# Designing a nanobody against MsrB

The target is bacterial peptide methionine sulfoxide reductase MsrB: MDKIVKSDEEWRRELSPEAYRITRQHGTERPFSNDRFPKAPGTFRCVACGLPLFDAATKYDSGSGWPSFWKPLSEQVVEETEDRSLGMVRTEVHCARCESHLGHVFPDGPEPTGLRYCINGAALRFEPASESRT

The starting nanobody, numbered sequentially along its chain: QVQLVESGGGLVQAGGSLRLSCGASGTISSINAMGWYRQASGKQRELVASIMRTGNPYYADSVKGRFTISRDNAKNTVYLQMNSLKPEDTAVYYCKAVLWESGEYNPYWGQGTQVTVSS

Structure prediction before any mutation:
Amino acid sequence: MDKIVKSDEEWRRELSPEAYRITRQHGTERPFSNDRFPKAPGTFRCVACGLPLFDAATKYDSGSGWPSFWKPLSEQVVEETEDRSLGMVRTEVHCARCESHLGHVFPDGPEPTGLRYCINGAALRFEPASESRT
Amino acid sequence: QVQLVESGGGLVQAGGSLRLSCGASGTISSINAMGWYRQASGKQRELVASIMRTGNPYYADSVKGRFTISRDNAKNTVYLQMNSLKPEDTAVYYCKAVLWESGEYNPYWGQGTQVTVSS
Repeated sequence: MDKIVKSDEEWRRELSPEAYRITRQHGTERPFSNDRFPKAPGTFRCVACGLPLFDAATKYDSGSGWPSFWKPLSEQVVEETEDRSLGMVRTEVHCARCESHLGHVFPDGPEPTGLRYCINGAALRFEPASESRT
Repeated sequence: QVQLVESGGGLVQAGGSLRLSCGASGTISSINAMGWYRQASGKQRELVASIMRTGNPYYADSVKGRFTISRDNAKNTVYLQMNSLKPEDTAVYYCKAVLWESGEYNPYWGQGTQVTVSS
């Protein structure tokens, strides 16, 4: 995957303050604050670079208050890093192209994967399948 | 292809301990997560514990504080230490491994090992 590299100042100009804090400063949104996406077929893309990350068909209601997916579109669109920031080991997930922080993956998700990709809604942009690319 | 082999099941008295092991063999790419499910007679299979490659675990509420999951990534092996066993823990225990292959997420299951806890 060819990486997108931009200066911190360029990212601050291109992203909303909340998207910048989440994706570039490893922030976490409050639960139930950014999970008001349409329940329709479509694609969730990285808010920063537009890379397709998750299919709406893999989104489910985990009860957590964050957008939750049981797998990404492919193994190549997200990367994982160990995160020890809360005195425990978590698995951080970020966009493979621009390295924007997205959220975390947990092993308590539904079948078939058993995985829960717990993603900040402010890190995502939803593209409904009913809208042609414009 | 991946094969999972469980061991360590058996009969034990209530309050006792067992240690389950599950080794993965075959053509193995990086295994993302491994875990244990159980199915009691006449019931649905349920997740007991799971662990990410990074060591991040999950436990069902019914086993927290009694069971400990661990993994040895070099051996592609997962362990379940089961302490303070109760008759309600009686079930067939299945190992599950989850890995990416050819652009797809693929779960693999073992054949199961019986755990019986007598009162």

None of these binders has been made or assayed, so all structures and binding effects are predictions.

1. Problem: What does T54G+N56H+P107L do to the starting nanobody, the initial template? Solution: Predicted affinity decreases. In CDR2, His56 adds a hydrogen bond to the backbone of target Val89, and in CDR3, Leu107 packs on target Pro112. Gly54, however, loses threonine's hydrogen bond and packing with target Thr91. That loss may outweigh the gains, though no mutation is isolated.

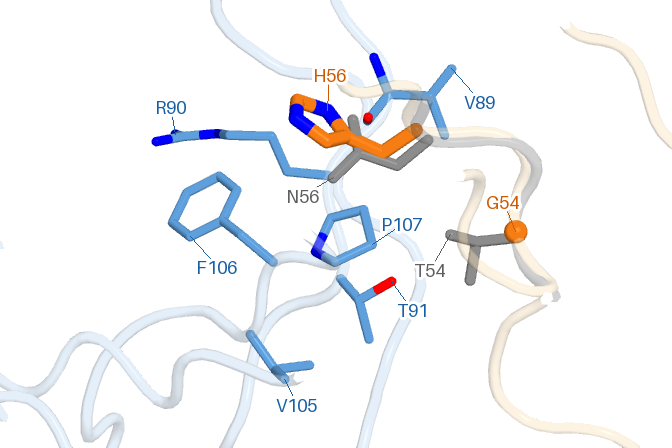
N56H and T54G near target Val89 and Thr91, with old side chains gray, new ones orange and target residues blue. These views use one predicted model apiece and draw its polar contacts as dashes; only those that persist from model to model count as bonds in the text.

2. Problem: How does M52L+Y105R fare? Solution: It is predicted to bind far more weakly. Leu52 in CDR2 keeps methionine's contacts with target Val105 and Pro107, exchanging Leu115 for Phe106. Arg105 in CDR3 forms a salt bridge with target Glu80 but leaves target Thr113, where tyrosine packs. The new charge pair does not rescue the variant.

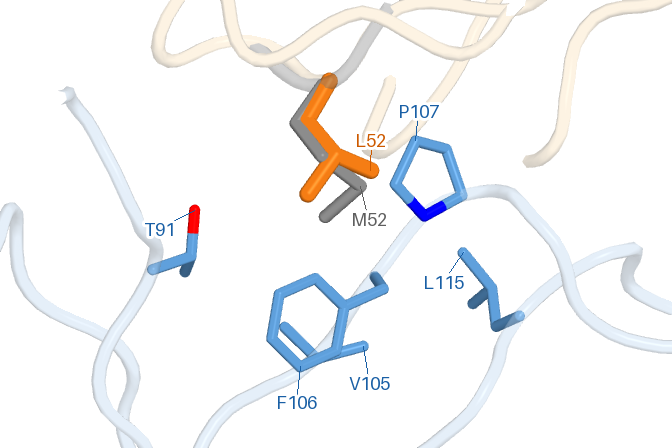
M52L beside target Val105, Phe106, Pro107 and Leu115.

3. Problem: What follows from S50E+Y58N+Y105R? Solution: Predicted affinity decreases sharply. No reliable pose emerges, so the new contacts are unknown. In the template, CDR2's Ser50 hydrogen-bonds to the backbone of target Pro107, Tyr58 lies against target Pro107 and Asp108, and Tyr105 covers target Thr113 and Leu115. Disturbing all three may remove too much support.

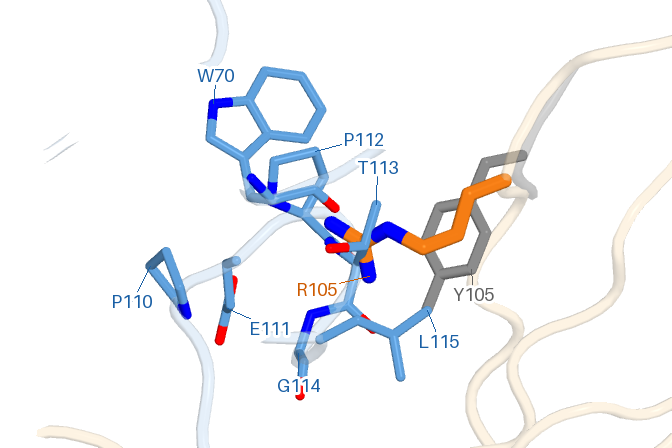
Y105R laid onto the template's pose, near target Thr113 and Leu115.

4. Problem: What is the effect of N32D+Y58N+Y105F? Solution: The combination is predicted to be strongly deleterious. Its pose is uncertain. Phe105 retains an aromatic ring, but Asn58 gives one up, and Asp32 puts a negative charge in CDR1 where asparagine grazes target Glu80. Lost packing and repulsion are both plausible causes.

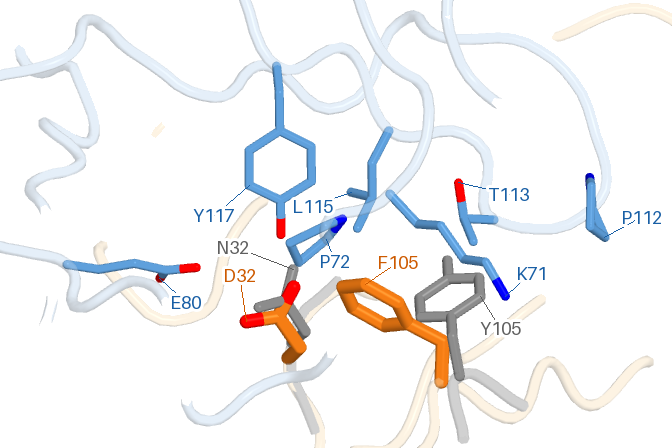
Y105F and N32D with target Glu80, Thr113 and Leu115.

5. Problem: And N32F alone? Solution: This variant is predicted to bind much more weakly. Asn32 only brushes target Glu80 and Leu115, and Phe32 makes no lasting target contact. So small a contact change does not explain the loss; perhaps the bulky ring disturbs the binder's loops.

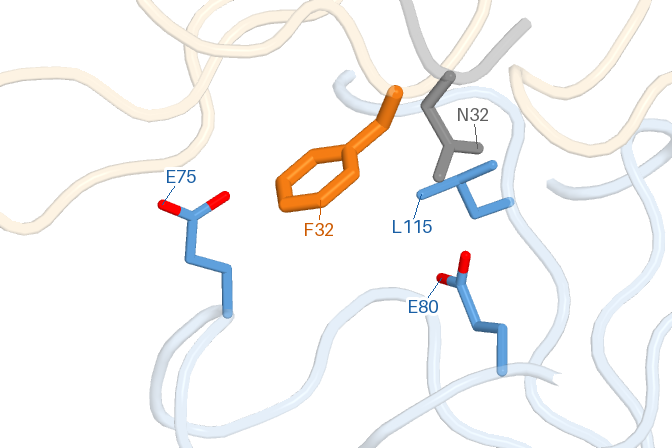
N32F near target Glu75, Glu80 and Leu115.

6. Problem: What happens with Y105H? Solution: Predicted affinity decreases. His105 still packs on target Thr113 and Leu115, and also reaches target Lys71. The contacts alone do not account for the outcome, but the more polar imidazole may suit this partly hydrophobic patch less well.

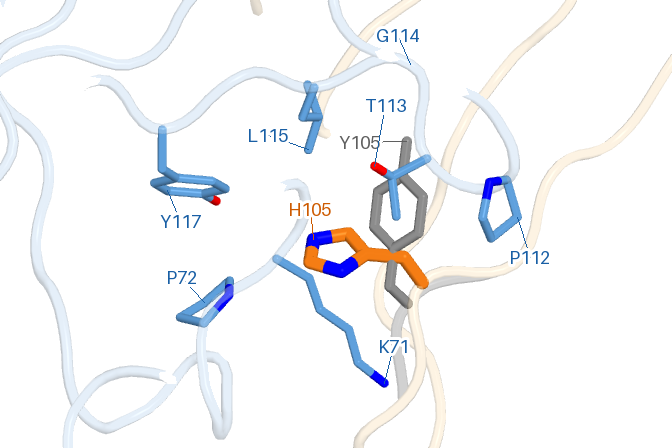
Y105H against target Lys71, Thr113 and Leu115.

7. Problem: How does S50R+N56G+Y58R compare with the template? Solution: It is predicted to be highly deleterious, and cannot be placed reliably on the target. Gly56 removes the side chain that meets target Val89, while two long, charged arginines replace the serine and tyrosine beside target Pro107. They may fit poorly around a proline, even with target Asp108 nearby.

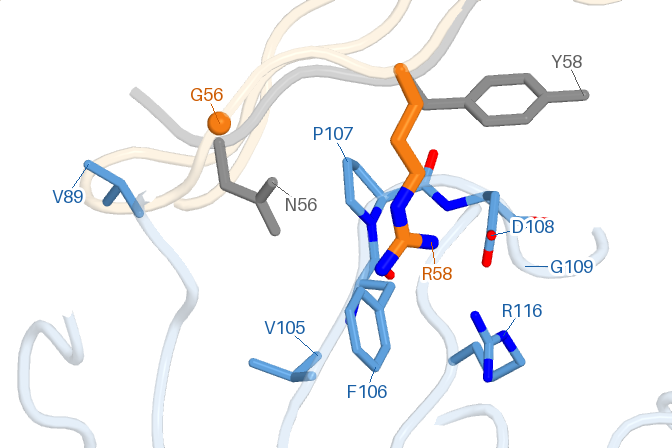
Y58R and N56G laid onto the template's pose, near target Val89, Pro107 and Asp108.

8. Problem: What does N32R+S50D+Y105R do? Solution: Predicted affinity falls steeply. Again there is no trustworthy pose. The template has uncharged residues at all three positions, near target Pro107, Thr113 and Leu115. Burying charge there would probably cost hydration, though no single mutation can be blamed.

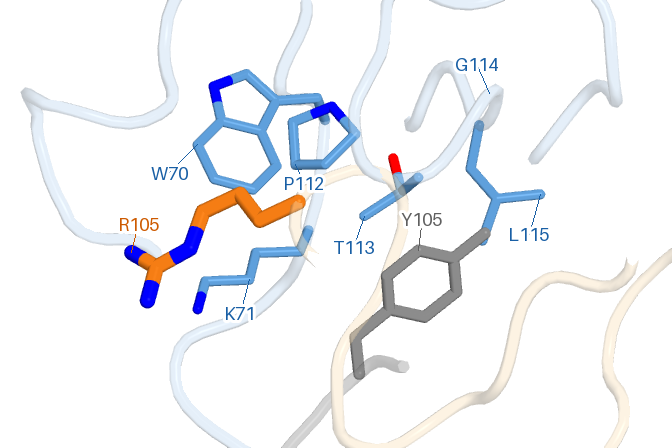
Y105R laid onto the template's pose, beside target Lys71, Thr113 and Leu115.

9. Problem: What about Y58D by itself? Solution: Far weaker binding is predicted. This one mutation leaves the complex without a dependable pose. Tyr58 offers a broad face to target Pro107 and Asp108; aspartate probably loses that packing and may repel Asp108 as well.

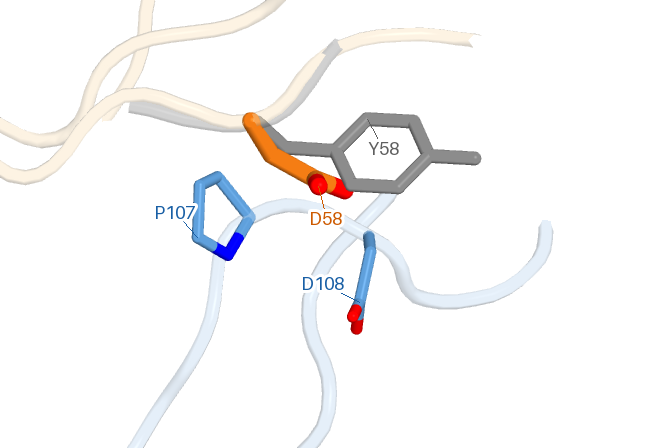
Y58D laid onto the template's pose, next to target Pro107 and Asp108.

10. Problem: How does N32L+N56T fare? Solution: Predicted affinity increases, and this variant becomes the template. Asn56 only packs on target Val89, whereas Thr56 packs on Val89 and Arg90 and hydrogen-bonds to the backbones of Val89 and Thr91 and to Thr91's side chain. Threonine's hydroxyl and methyl appear to suit this exposed backbone and its neighboring side chains. Leu32 lightly touches target Leu115 and Tyr117, and binder Arg53 gains a salt bridge with target Glu75. The two mutations' shares cannot yet be separated.

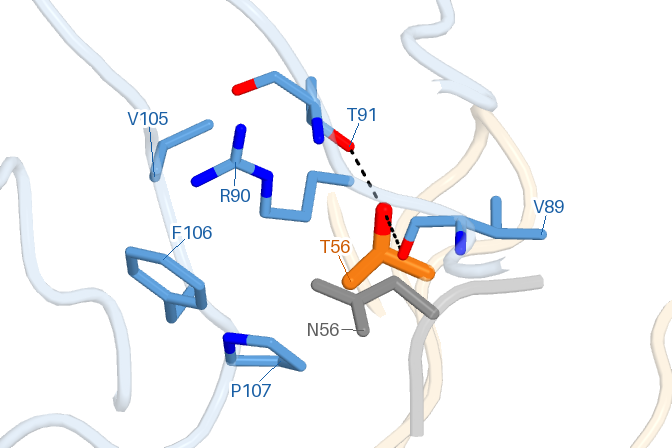
N56T alongside target Val89, Arg90 and Thr91.

11. Problem: What is the effect of I51Y+T54A+P57L in CDR2? Solution: The variant is predicted to bind far more weakly. Ala54 cannot keep threonine's hydrogen bond to target Thr91, while Tyr51 and Leu57 make little or no contact. Binder Ser50 and Thr56 also lose their hydrogen bonds to the backbones of target Pro107 and Val89, suggesting that the loop shifts.

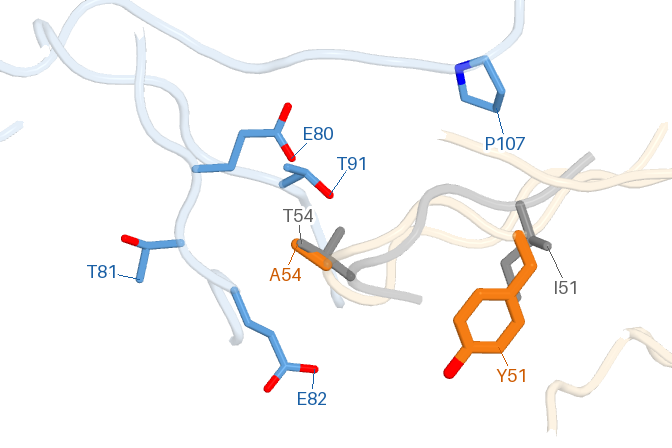
T54A and I51Y near target Glu82, Thr91 and Pro107.

12. Problem: What does M52L do on its own? Solution: It is predicted to be beneficial and joins the template. Leu52 keeps target Val105 and Pro107 and trades Leu115 for Thr91; its compact, branched shape may fit this hydrophobic patch better than methionine. Binder Tyr105 also gains packing on target Ser74 and a hydrogen bond to the backbone of Glu75. Variant 2's loss therefore probably comes from Y105R, although the template differs.

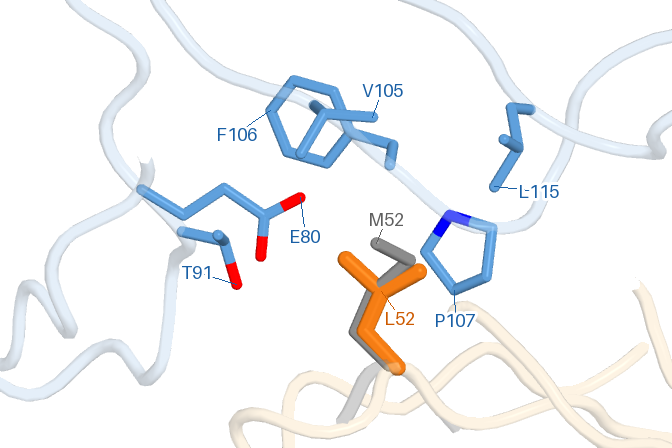
M52L among target Thr91, Val105, Pro107 and Leu115.

13. Problem: What follows from A33L+V98A? Solution: The pair is predicted to be roughly neutral, and the template stays. Leu33 in CDR1 packs on target Pro107 and Leu115, where alanine only skims Leu115. Ala98 in CDR3 gives up most of valine's contact with target Thr113, and binder Arg53 loses its bridge to target Glu75. Gains and losses may cancel.

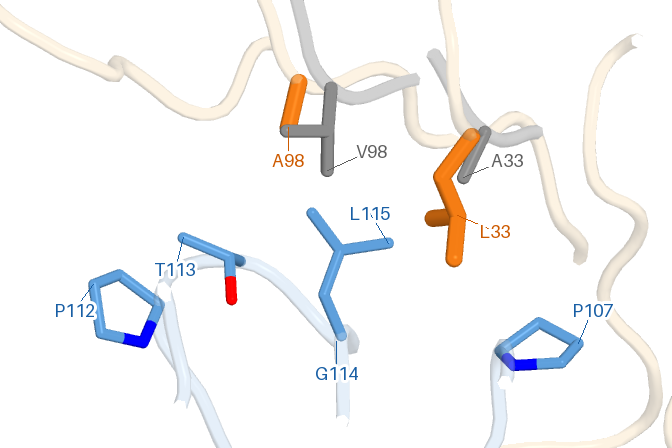
A33L and V98A with target Pro107, Thr113 and Leu115.

14. Problem: How does V98F compare? Solution: Predicted affinity decreases greatly. Phe98 reaches target Pro112 as well as Thr113, and binder Tyr37 and Lys96 engage target Glu111. Yet binder Tyr105 loses its hold on target Ser74 and Glu75, and binder Pro107 leaves target Pro112. The large ring seems to displace the rest of CDR3.

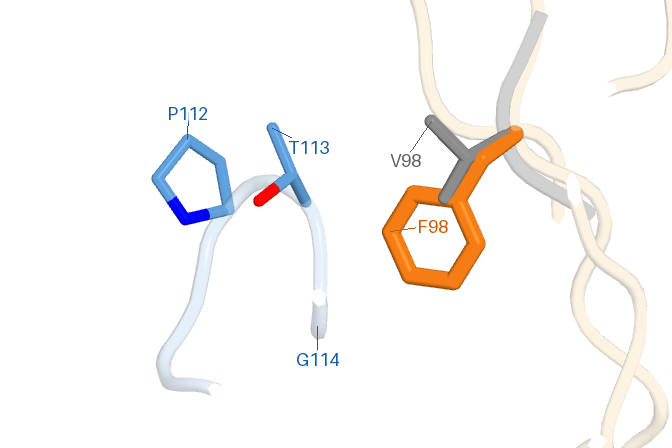
V98F against target Pro112, Thr113 and Gly114.

15. Problem: What happens when L32N+T56N restores both asparagines? Solution: The reversal is predicted to be strongly deleterious. Asn56 still packs on target Val89 but loses threonine's hydrogen bonds, and binder Leu52 loses target Thr91. Asn32, like leucine, makes only glancing contacts, so the clearest damage lies in CDR2.

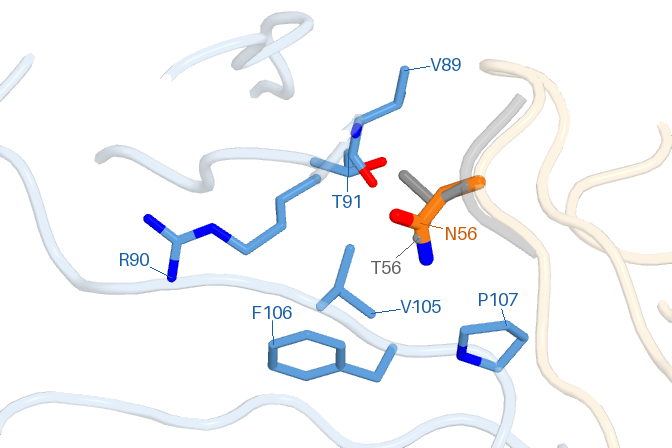
T56N beside target Val89, Arg90 and Thr91.

16. Problem: And T56N alone? Solution: This variant is predicted to bind more weakly. Asn56 merely skims the target around Val89 and Thr91, without threonine's hydrogen bonds, which isolates a benefit of Thr56. The drop is smaller than in variant 15, suggesting that Leu32 helps too, although its sparse contacts do not show how.

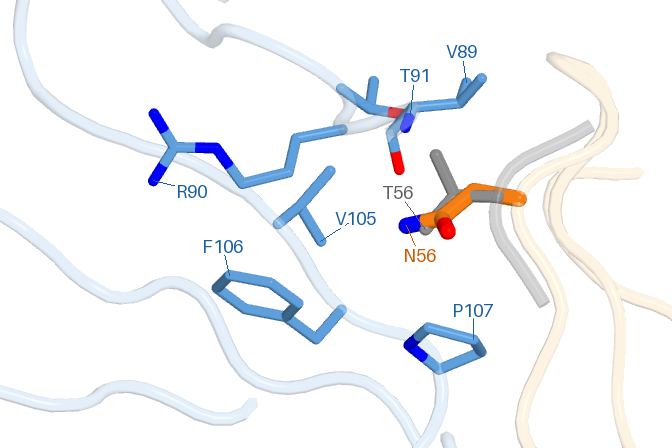
T56N near target Val89, Thr91 and Phe106.

17. Problem: What does R53S+E101L+Y105L do? Solution: It is predicted to bind more tightly and becomes the template. Ser53 surrenders arginine's salt bridges with target Glu75 and Glu80, and position 101 has no stable target contact before or after. Leu105 keeps target Lys71 and Thr113 but loses Pro72, Ser74 and Glu75. Meanwhile, binder Trp100 gains target Pro72, and framework Tyr37 and CDR3's Lys96 bond with target Glu111. CDR3 may settle better, but no mutation earns separate credit, and the Glu111 contacts also appear in the much weaker variant 14.

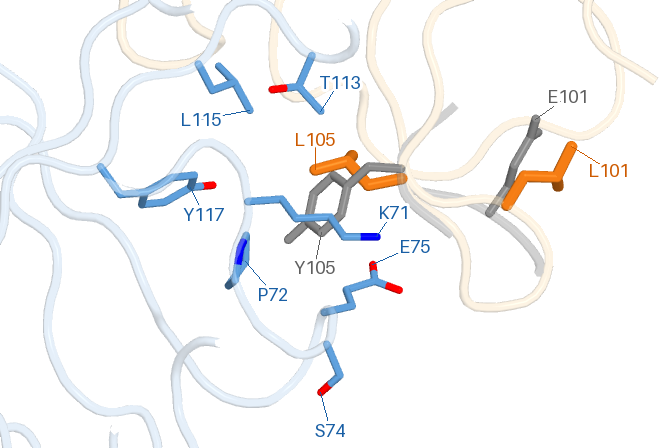
Y105L and E101L with target Lys71, Pro72, Glu75 and Thr113.

The best design carries N32L+M52L+R53S+N56T+E101L+Y105L. It has a confidently modelled interface and is predicted to bind far more tightly than the starting nanobody.

Its sequence is: QVQLVESGGGLVQAGGSLRLSCGASGTISSILAMGWYRQASGKQRELVASILSTGTPYYADSVKGRFTISRDNAKNTVYLQMNSLKPEDTAVYYCKAVLWLSGELNPYWGQGTQVTVSS

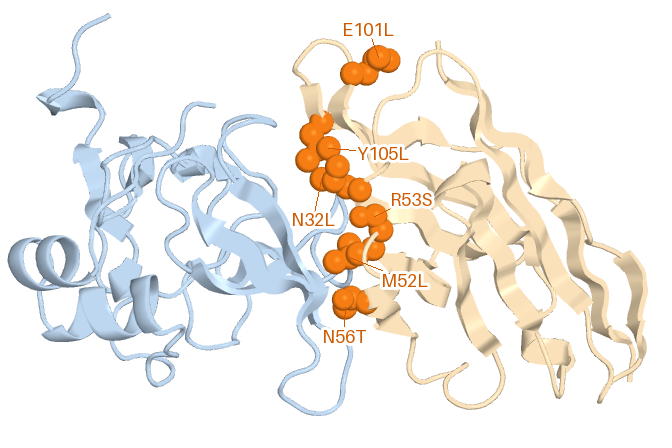
The final complex, with the target pale blue, the binder pale orange and the side chains that differ from the start as orange spheres.

What does MsrB want from a binder? In CDR2, the predictions favor small hydroxyl side chains for hydrogen bonding: Thr54 and Thr56 at target Val89 to Thr91, and Ser50 at the backbone of target Pro107. They also favor hydrophobic Leu52 on target Thr91 and Val105 to Pro107, and aromatic Tyr58 on target Pro107 and Asp108.

In CDR3, the favored arrangement puts modestly sized Val98 and nonpolar Leu105 on target Thr113, Trp100 on target Pro72, Ser74 and Glu75, and binder Pro107 on target Pro112. Binder Lys96 and Tyr37 supply polar partners for target Glu111. At the interface's edge, leucine is preferred at binder position 32.

The predictions argue against phenylalanine at binder positions 32 and 98, aspartate at 58, asparagine at 56 and histidine at 105. With less certainty, since these changes come only in combinations, they also disfavor charge at 50 or 105 and removal of the hydroxyl at 54. An added contact or salt bridge seems to help only when the surrounding fit is preserved.